# Side-chain swaps in an antibody Fv against a DUF4325 protein

The target was a DUF4325 domain-containing protein from Methanobrevibacter, possibly a single domain of it.

Target sequence: MVLIKLKEEFGVDLGSRSYAVKLFENLKNSSSKTTIDFEGIEFVSRSFSQEYLNSRLMADFEMEEINVPDAVRKMFNVVLKNNDIDMRY

Its site comprised mainly two helical stretches and the loop following the first. The helices presented nonpolar L53, L57, M58, F76 and L80 among polar N54, R56, R73 and K81, while the loop carried acidic D60 and E62.

Starting antibody Fv: VH: EVQLVESGAEVKKPGSSVKVSCKASGDIFSSFDISWVRQAPGQGLEWMGGITPKSGTANYAQKFQGRVTITADESTSTAYMELSSLRSEDTAVYYCARVKDILRDLFGSPPAMLVWGQGTTVTVSS VL: QSALTQPASVSGSLGQSVTISCTGSSSDIGEDNSVSWYQQHPGKAPNLMIYDALVVLGVSNRFSGSKSGNTASLTISGLQAEDEADYYCSSSNLSGIFVFGGGTKLTVL

Structure prediction before any mutation:
């Protein structure tokens, strides 16, 4: 079992695609379940989220995400479901 | 990298059965579901059903309920699809596909078919 | 009859954009469903291109996906000869049930 605490690895702001690239490069040879802990993350960029979700989709090992803040959930949902948030509603 | 390799082409008579195998490379077979999709010549894709290898639980499209049986053998990393009472309209290419949802626990995200086998041609003729 | 309706064919010239629609009932392609787009060249297995709005790793960002109400759309910009293929939408639910559209043949002029 592998546990990665994103705040400890990258700080509170996940603002760069490269952070997601580095994260998954470090997991490339994992043969066991990997848990990604989002505790304390305050911001994710659209570009980090795109890379994270793409790499998560293509991962061939077991993963889970824990302690995901609402701001992160919202950005991931924007990337997955709609690239344009219509604020009129 | 995971690859799916299907068994070779089959020629069958009406009324018989066919069993197509789908072998996954690597040691992650139990981590993903396997779906079966067929495509008759010149026609579209048609989902037949799928299986969760870890639990052995299968589900089937209503059209194939009662004629299709999907199984998995974790020890050989192989899924199987057996279609019985074959008819000429069952002539098709049969694909297996590895299914994964991105973030089931986060969003309840429904799955997609990520990796496809090469397809198995089944011909039903007298 | 396919659960999802796609146009049988679309065409566009090199460098232009095309959009392929995919429509169904709220139970087949509503808010609780995820839509995927697959490309299939002749004699080949389908290839996952788009999961909802996410462009799959290794797929050109000339491809984009969206959904509004019960209609999903695949847009291909900057058309290239290699984009000529059949395109299928698929919708899935949390129970792992899949439905496909009837497919769209894209011709690049």
């Amino acid at each position: 079992m592998v546990l990665i605490k994103l705040k400890e690895e990258f700080g509170v702001d996940l603002g760069s695609r490269s952070y997601a690239v580095k994260l998954f490069e470090n997991l490339k040879n994992s043969s066991s379940k990997t848990t990604i802990d989002f505790e304390g993350i305050e911001f994710v960029s659209r570009s980090f989220s795109q890379e994270y979700l793409n790499s998560r989709l293509m991962a061939d090992f077991e993963m889970e995400e824990i302690n995901v803040p609402d701001a992160v959930r919202k950005m991931f949902n924007v990337v997955l479901k709609n690239n344009d948030i219509d604020m009129r509603y | 990298e995971v690859q799916l390799v299907e068994s070779g082409a089959e020629v069958k008579k009406p009324g018989s059965s066919v069993k197509v195998s789908c072998k996954a490379s690597g040691d992650i077979f139990s981590s993903f579901d396997i779906s079966w999709v067929r495509q008759a010549p010149g026609q579209g894709l048609e989902w037949m059903g799928g299986i969760t290898p870890k639990s052995g639980t299968a589900n089937y499209a209503q059209k194939f309920q009662g004629r299709v049986t999907i199984t998995a053998d974790e020890s050989t990393s192989t899924a199987y699809m057996e279609l019985s009472s074959l008819r000429s309209e069952d002539t098709a290419v049969y694909y297996c596909a590895r299914v994964k949802d991105i973030l089931r626990d986060l969003f309840g995200s429904p799955p997609a078919m990520l990796v496809w086998g090469q397809g198995t041609t089944v011909t039903v003729s007298s | 009859q396919s659960a999802l309706t796609q146009p049988a064919s679309v065409s566009g010239s090199l460098g232009q954009s095309v959009t392929i629609s995919c429509t169904g009932s709220s139970s087949d392609i509503g808010e609780d469903n995820s839509v995927s787009w697959y490309q299939q060249h002749p004699g080949k297995a389908p290839n996952l291109m788009i999961y909802d709005a996410l462009v799959v790793l290794g797929v050109s960002n000339r491809f984009s996906g969206s959904k509004s109400g019960n209609t999903a759309s695949l847009t291909i910009s900057g058309l290239q000869a290699e984009d000529e293929a059949d395109y299928y939408c698929s919708s899935s639910n949390l129970s792992g049930i899949f439905v496909f559209g009837g497919g769209t043949k894209l011709t690049v002029l």

Binder residues are prefixed H: (heavy chain) or L: (light chain), target residues have no prefix, and numbering is sequential along each chain. All structures were computer models, and all outcomes were predicted from them rather than measured. Each mutant was made from, and compared with, the best design so far.

1. L:Y51V/L:V55Q changed a framework tyrosine resting on L80 and a CDR-L2 valine whose backbone hydrogen-bonded to N54. The mutant ranked about the same, and the starting design was kept. Both new residues only grazed the target, suggesting that neither original contact was decisive.

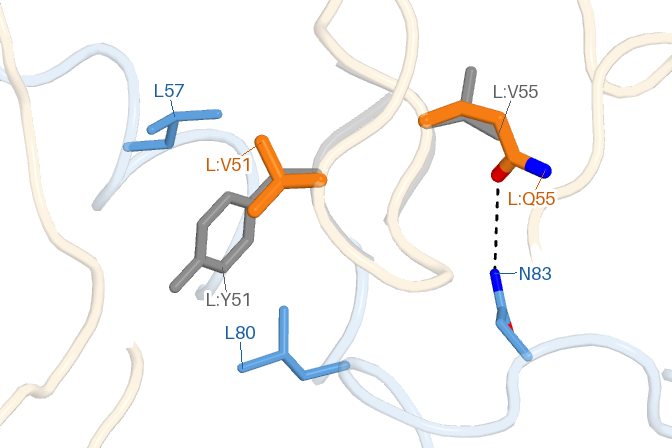
L:Y51V/L:V55Q near L57 and L80, with old side chains gray, new ones orange and target residues blue. Each close-up shows one of several predicted models, with close polar atoms joined by dashes; a bond that most other predictions lack is treated as absent in the text.

2. L:L54K/L:V56L replaced a CDR-L2 leucine lying against L53 and N54, and a valine at the fringe of N54, L57 and M58. Predicted affinity fell sharply. No reliable pose emerged; placing a charge beside nonpolar L53 may have been costly, although that swap was not isolated.

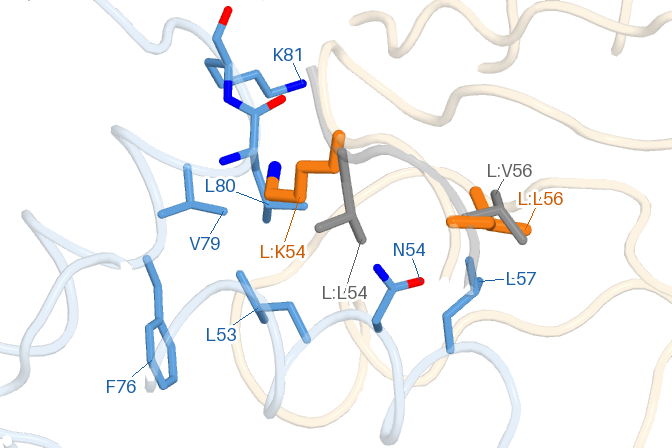
L:L54K/L:V56L overlaid on the earlier pose, near L53, N54 and L57.

3. L:L54V shortened the same leucine beside L53 and N54. This mutant was inferior by the score. Its placement was uncertain, but a shorter, beta-branched side chain probably fitted the helix less well.

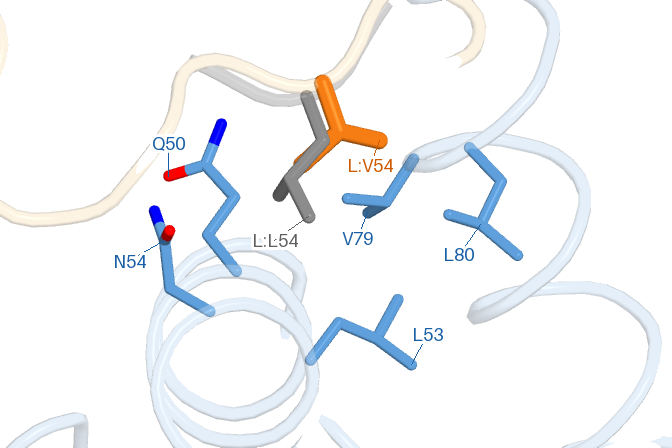
L:L54V overlaid on the earlier pose, near L53, N54 and L80.

4. H:K100Y/H:F107L/L:A53G altered a CDR-H3 lysine bonded to the backbone of R56 and A59, a phenylalanine against R73, F76, N77 and L80, and an alanine sharing a backbone hydrogen bond with L80. The mutant ranked far worse. Without a dependable model, no single swap could be blamed.

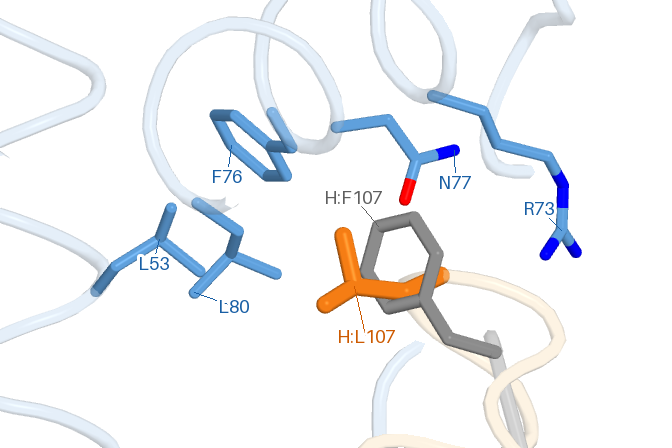
H:F107L among R73, F76, N77 and L80.

5. H:K100L alone removed the amine that bonded to R56 and A59. Predicted affinity fell. The pose was unresolved, but leucine's side chain cannot donate hydrogen bonds to backbone carbonyls, a plausible reason for preferring lysine even near positively charged R56.

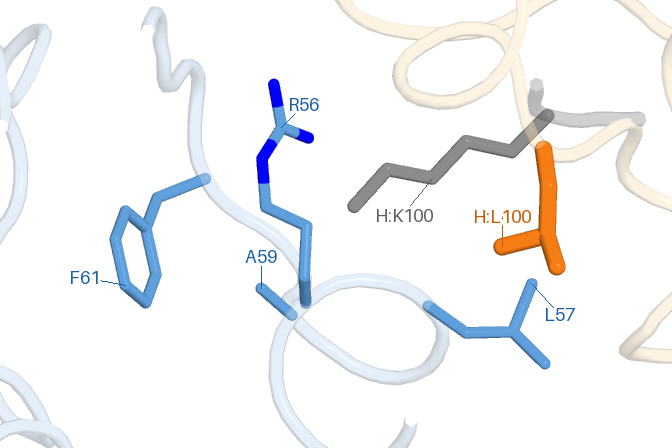
H:K100L overlaid on the earlier pose, near R56, L57 and A59.

6. H:I102F/H:F107L exchanged the CDR-H3 isoleucine on R56 and L57 and the phenylalanine spanning R73 to L80. The modelled interface improved, and both swaps were carried forward. H:F102 additionally reached L53, while H:L107 retained only F76. Redistributing bulk along the loop may have helped, but neither swap could be credited alone.

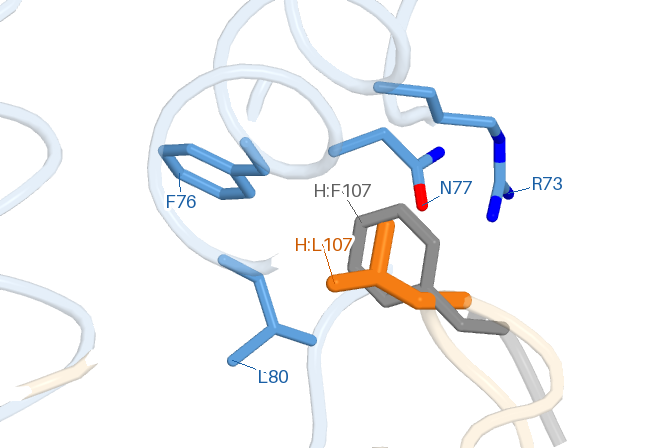
H:F107L beside R73, F76, N77 and L80.

7. H:K100Y/L:L57S replaced the lysine, now bonded to the backbone of L57 and A59, and a CDR-L2 leucine that touched M58 and bonded through its backbone to N54. A much weaker binder was expected. No trustworthy pose resulted, though losing the amine again offered a possible explanation.

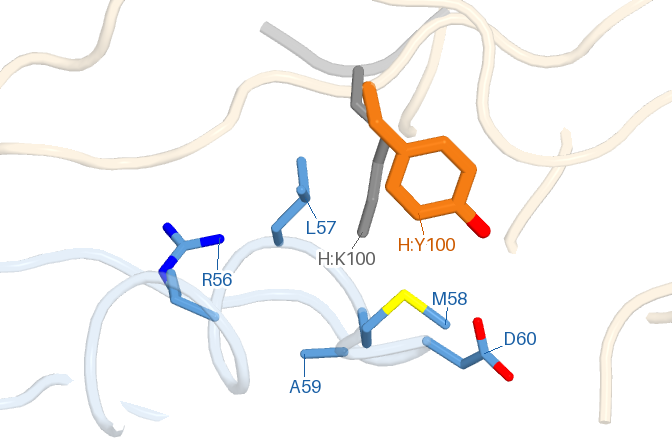
H:K100Y overlaid on the earlier pose, near R56, L57 and A59.

8. H:L107Y/H:L114Y/L:S34W put aromatic rings in place of leucines on F76 and on L57 and M58, and of a CDR-L1 serine brushing K81. The mutant was far inferior by the score. It could not be placed reliably, perhaps because the rings crowded the interface.

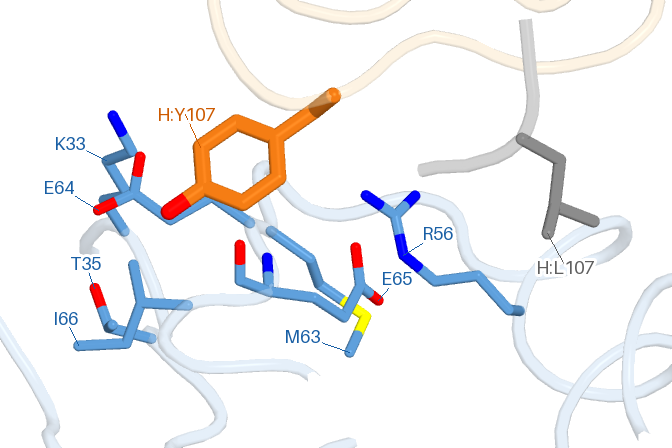
H:L107Y overlaid on the earlier pose, with R56, E64 and E65.

9. L:S34T/L:A53S/L:L57D changed that serine, the alanine beside L80 and K81, and the leucine on M58. Predicted affinity dropped steeply. The geometry remained uncertain; partly burying a hydroxyl or carboxylate may have cost more in lost hydration than it returned.

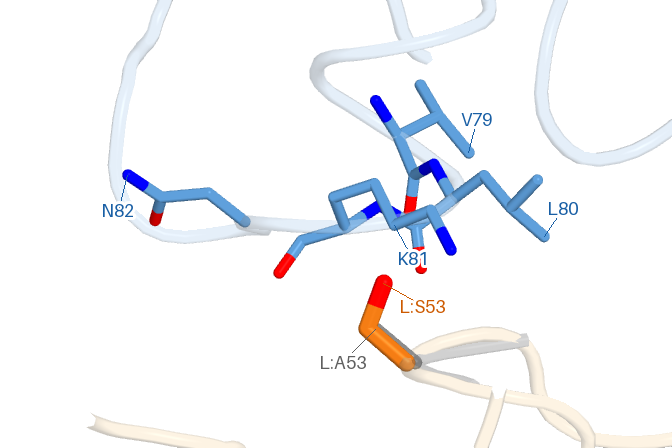
L:A53S overlaid on the earlier pose, near L80, K81 and N82.

10. H:L107Y/L:A53S/L:L54I altered the leucine on F76, the alanine beside L80 and K81, and the leucine on L53 and N54. It ranked much worse. No convincing pose was found, although a poor fit for beta-branched isoleucine would agree with mutant 3.

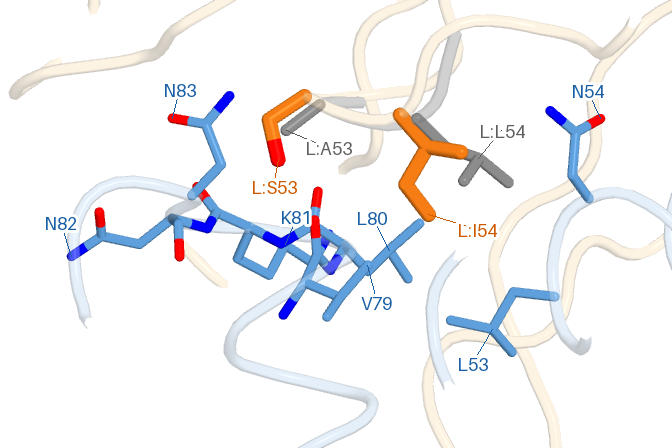
L:L54I/L:A53S overlaid on the earlier pose, near L53, N54, L80 and K81.

11. H:L114V/L:Y51F/L:L57I made conservative swaps at the leucine on L57 and M58, the tyrosine on L80, and the leucine beside N54 and M58. The mutant was superior by the score and became the best design so far. H:V114 and L:F51 kept their partners, L:I57 shifted its packing to N54, and H:K100 regained its bond to R56. Modest trimming may have let the surfaces settle together.

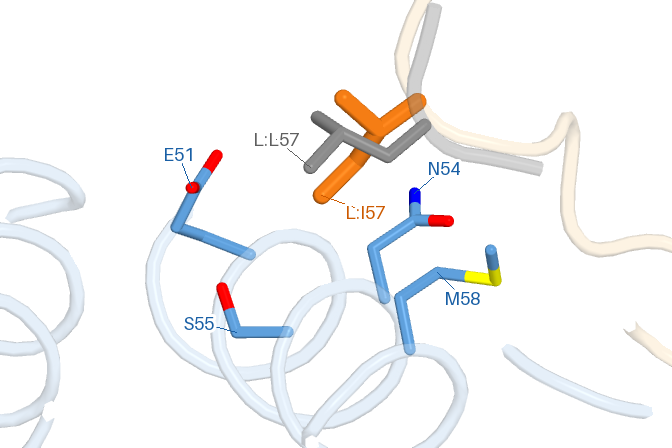
L:L57I beside E51, N54 and M58.

12. H:F102W/L:F51L enlarged the ring on R56 and L57 and removed the ring on L80. Predicted affinity was essentially unchanged, and neither swap was kept. H:W102 added L53 and L:L51 moved to L57, while CDR-H1 lost contacts with D60 and E62, so gains and losses may have cancelled.

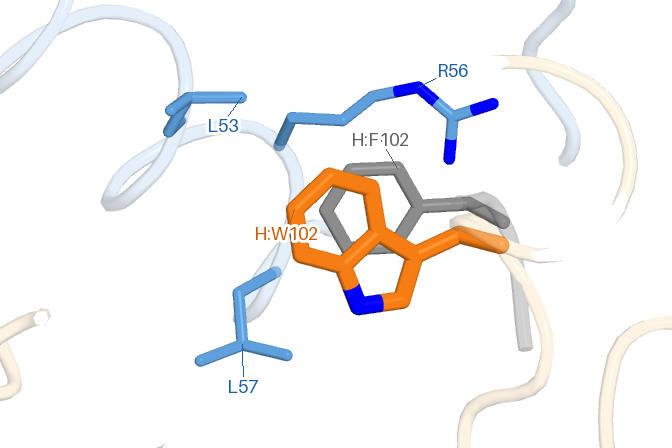
H:F102W beside L53, R56 and L57.

13. H:A112V/L:I57L enlarged a CDR-H3 alanine that had no consistent contact and restored leucine beside N54. The mutant ranked better, and both swaps were retained. H:V112 only brushed L57, and L:L57 made the same contacts as isoleucine, leaving the gain largely unexplained.

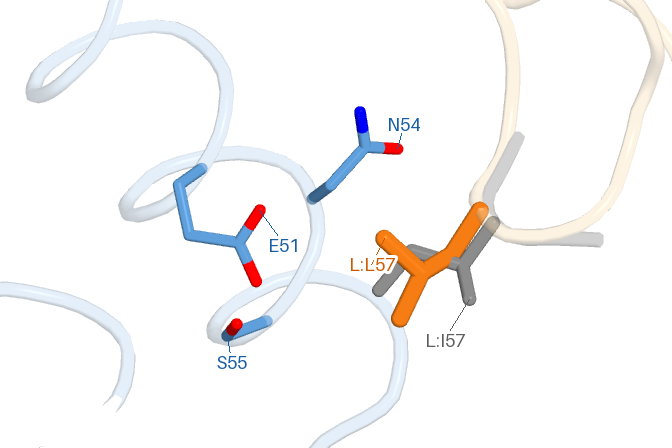
L:I57L beside E51, N54 and S55.

14. H:K100V/H:F102D/H:L107Y replaced the lysine bonded to L57 and A59, the ring on R56 and L57, and the leucine on R73 and F76. Predicted affinity fell greatly. No firm pose emerged; any attraction between aspartate and R56 apparently failed to offset the other effects.

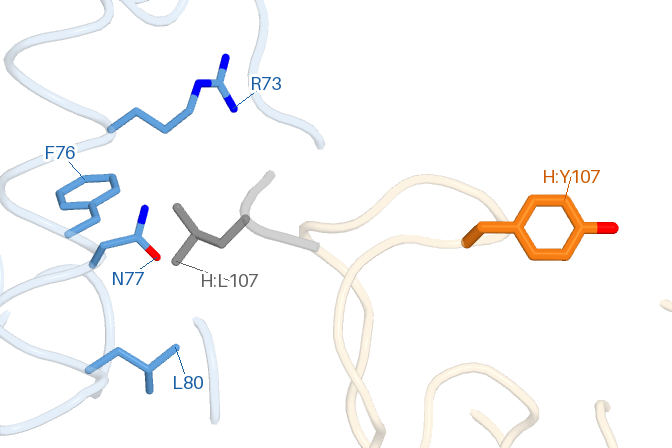
H:L107Y overlaid on the earlier pose, near R73, F76 and L80.

15. H:F102Y/H:D105S/H:S109D changed the same ring, an aspartate grazing R73, and a serine skimming L80 and K81. The modelled interface deteriorated markedly. H:Y102 bonded to the L53 backbone and H:D109 paired with K81, but the salt bridge from H:R98 to D60 disappeared. The new polar contacts may not have repaid that loss and their own desolvation.

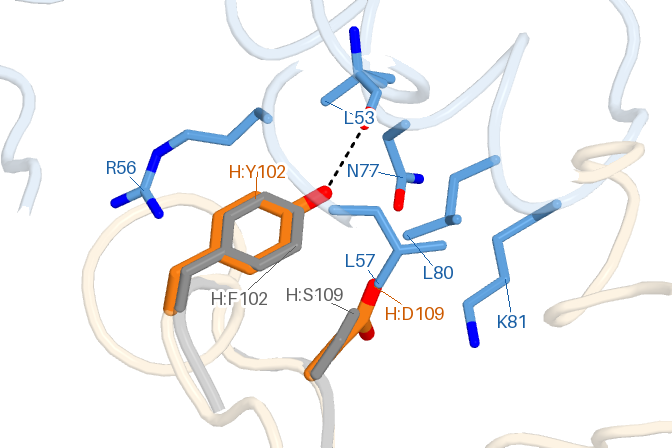
H:F102Y/H:S109D with L53, R56, L57 and K81.

16. H:F102S substituted a small polar side chain for the ring on R56 and L57. The mutant was expected to be a stronger binder, and the swap was carried forward. Serine bonded through its backbone to R56 and through its hydroxyl to the L57 backbone. H:F29 and H:S30 gained backbone bonds with D60 as the heavy chain's N-terminus let go of it. Removing bulk probably allowed a different seating against the target loop.

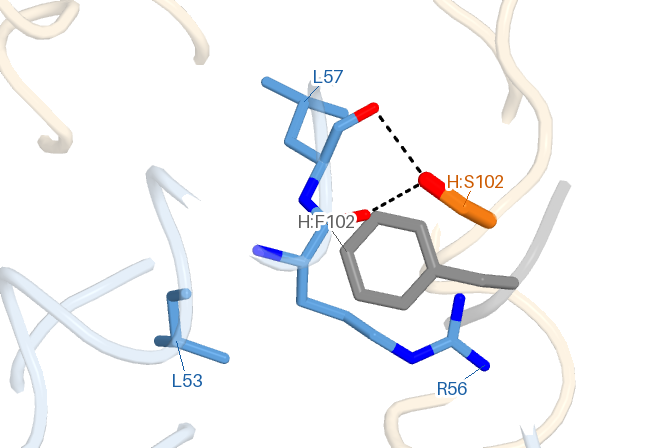
H:F102S beside L53, R56 and L57.

17. H:F29L/H:K54H replaced a CDR-H1 phenylalanine against S30, S31 and F61 and a CDR-H2 lysine paired with E62. It ranked far worse. The pose was uncertain, but leucine offers less packing surface and mostly neutral histidine is a poor salt-bridge partner, so either could have contributed.

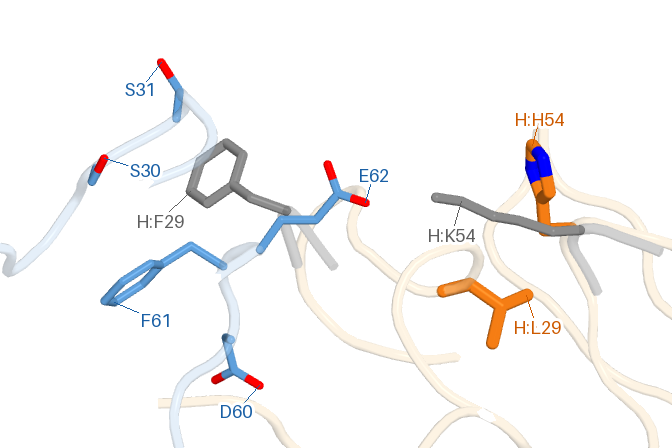
H:F29L/H:K54H overlaid on the earlier pose, near S30, F61 and E62.

18. H:R98Y/H:L103Y/L:S34L changed the arginine paired with D60, a CDR-H3 leucine on R56, L57 and L80, and the serine bonded to K81. The mutant was greatly inferior by the score. H:Y103 bonded to the L53 backbone, but H:Y98 and L:L34 made no lasting contact, and H:S30 and H:S102 lost bonds to D60 and L57, respectively. Disruption of this polar network was a likely cause.

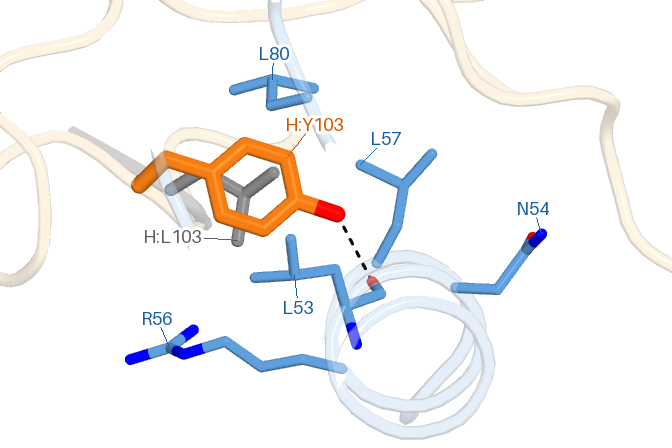
H:L103Y among L53, R56, L57 and L80.

Mutant 16 was the best design overall and ranked far above the start, from which it differed by H:I102S/H:F107L/H:A112V/H:L114V/L:Y51F.

Final sequence: VH: EVQLVESGAEVKKPGSSVKVSCKASGDIFSSFDISWVRQAPGQGLEWMGGITPKSGTANYAQKFQGRVTITADESTSTAYMELSSLRSEDTAVYYCARVKDSLRDLLGSPPVMVVWGQGTTVTVSS VL: QSALTQPASVSGSLGQSVTISCTGSSSDIGEDNSVSWYQQHPGKAPNLMIFDALVVLGVSNRFSGSKSGNTASLTISGLQAEDEADYYCSSSNLSGIFVFGGGTKLTVL

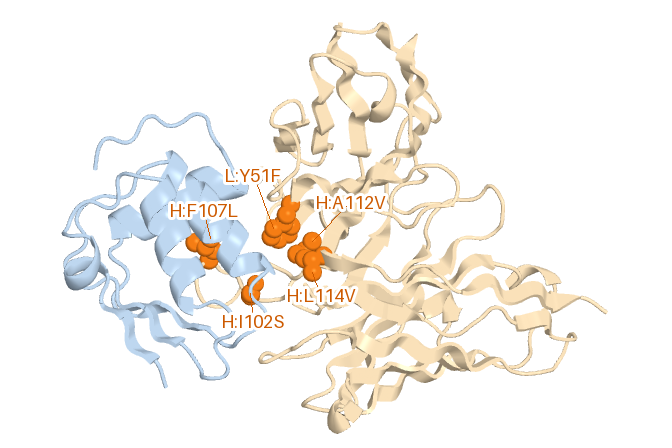
The final complex, with the target pale blue, the binder pale orange and side chains differing from the start as orange spheres.

On the target's helices, the predictions favored moderately sized nonpolar side chains: leucines at H:103, H:106, H:107 and L:54, valines at H:112 and H:114, and phenylalanine at L:51. CDR-L2 added backbone bonds to N54 and L80, with alanine at L:53 and leucine or isoleucine at L:57. Where the helix bearing L57 ended, they favored hydrogen-bond donors, H:K100 and the small H:S102. Around this core, the best model placed H:F29 on F61, matched D60 and E62 with H:R98 and H:K54, and met K81 with L:D52 and L:S34.

Single swaps supported only the preferences at H:100, H:102 and L:54; the rest came from combined swaps or modelled contacts. Within that limit, the predictions argued against replacing H:K100 or L:L54, removing the acidic loop's positive partners, putting tyrosine at H:107, or making L:53 or L:57 polar.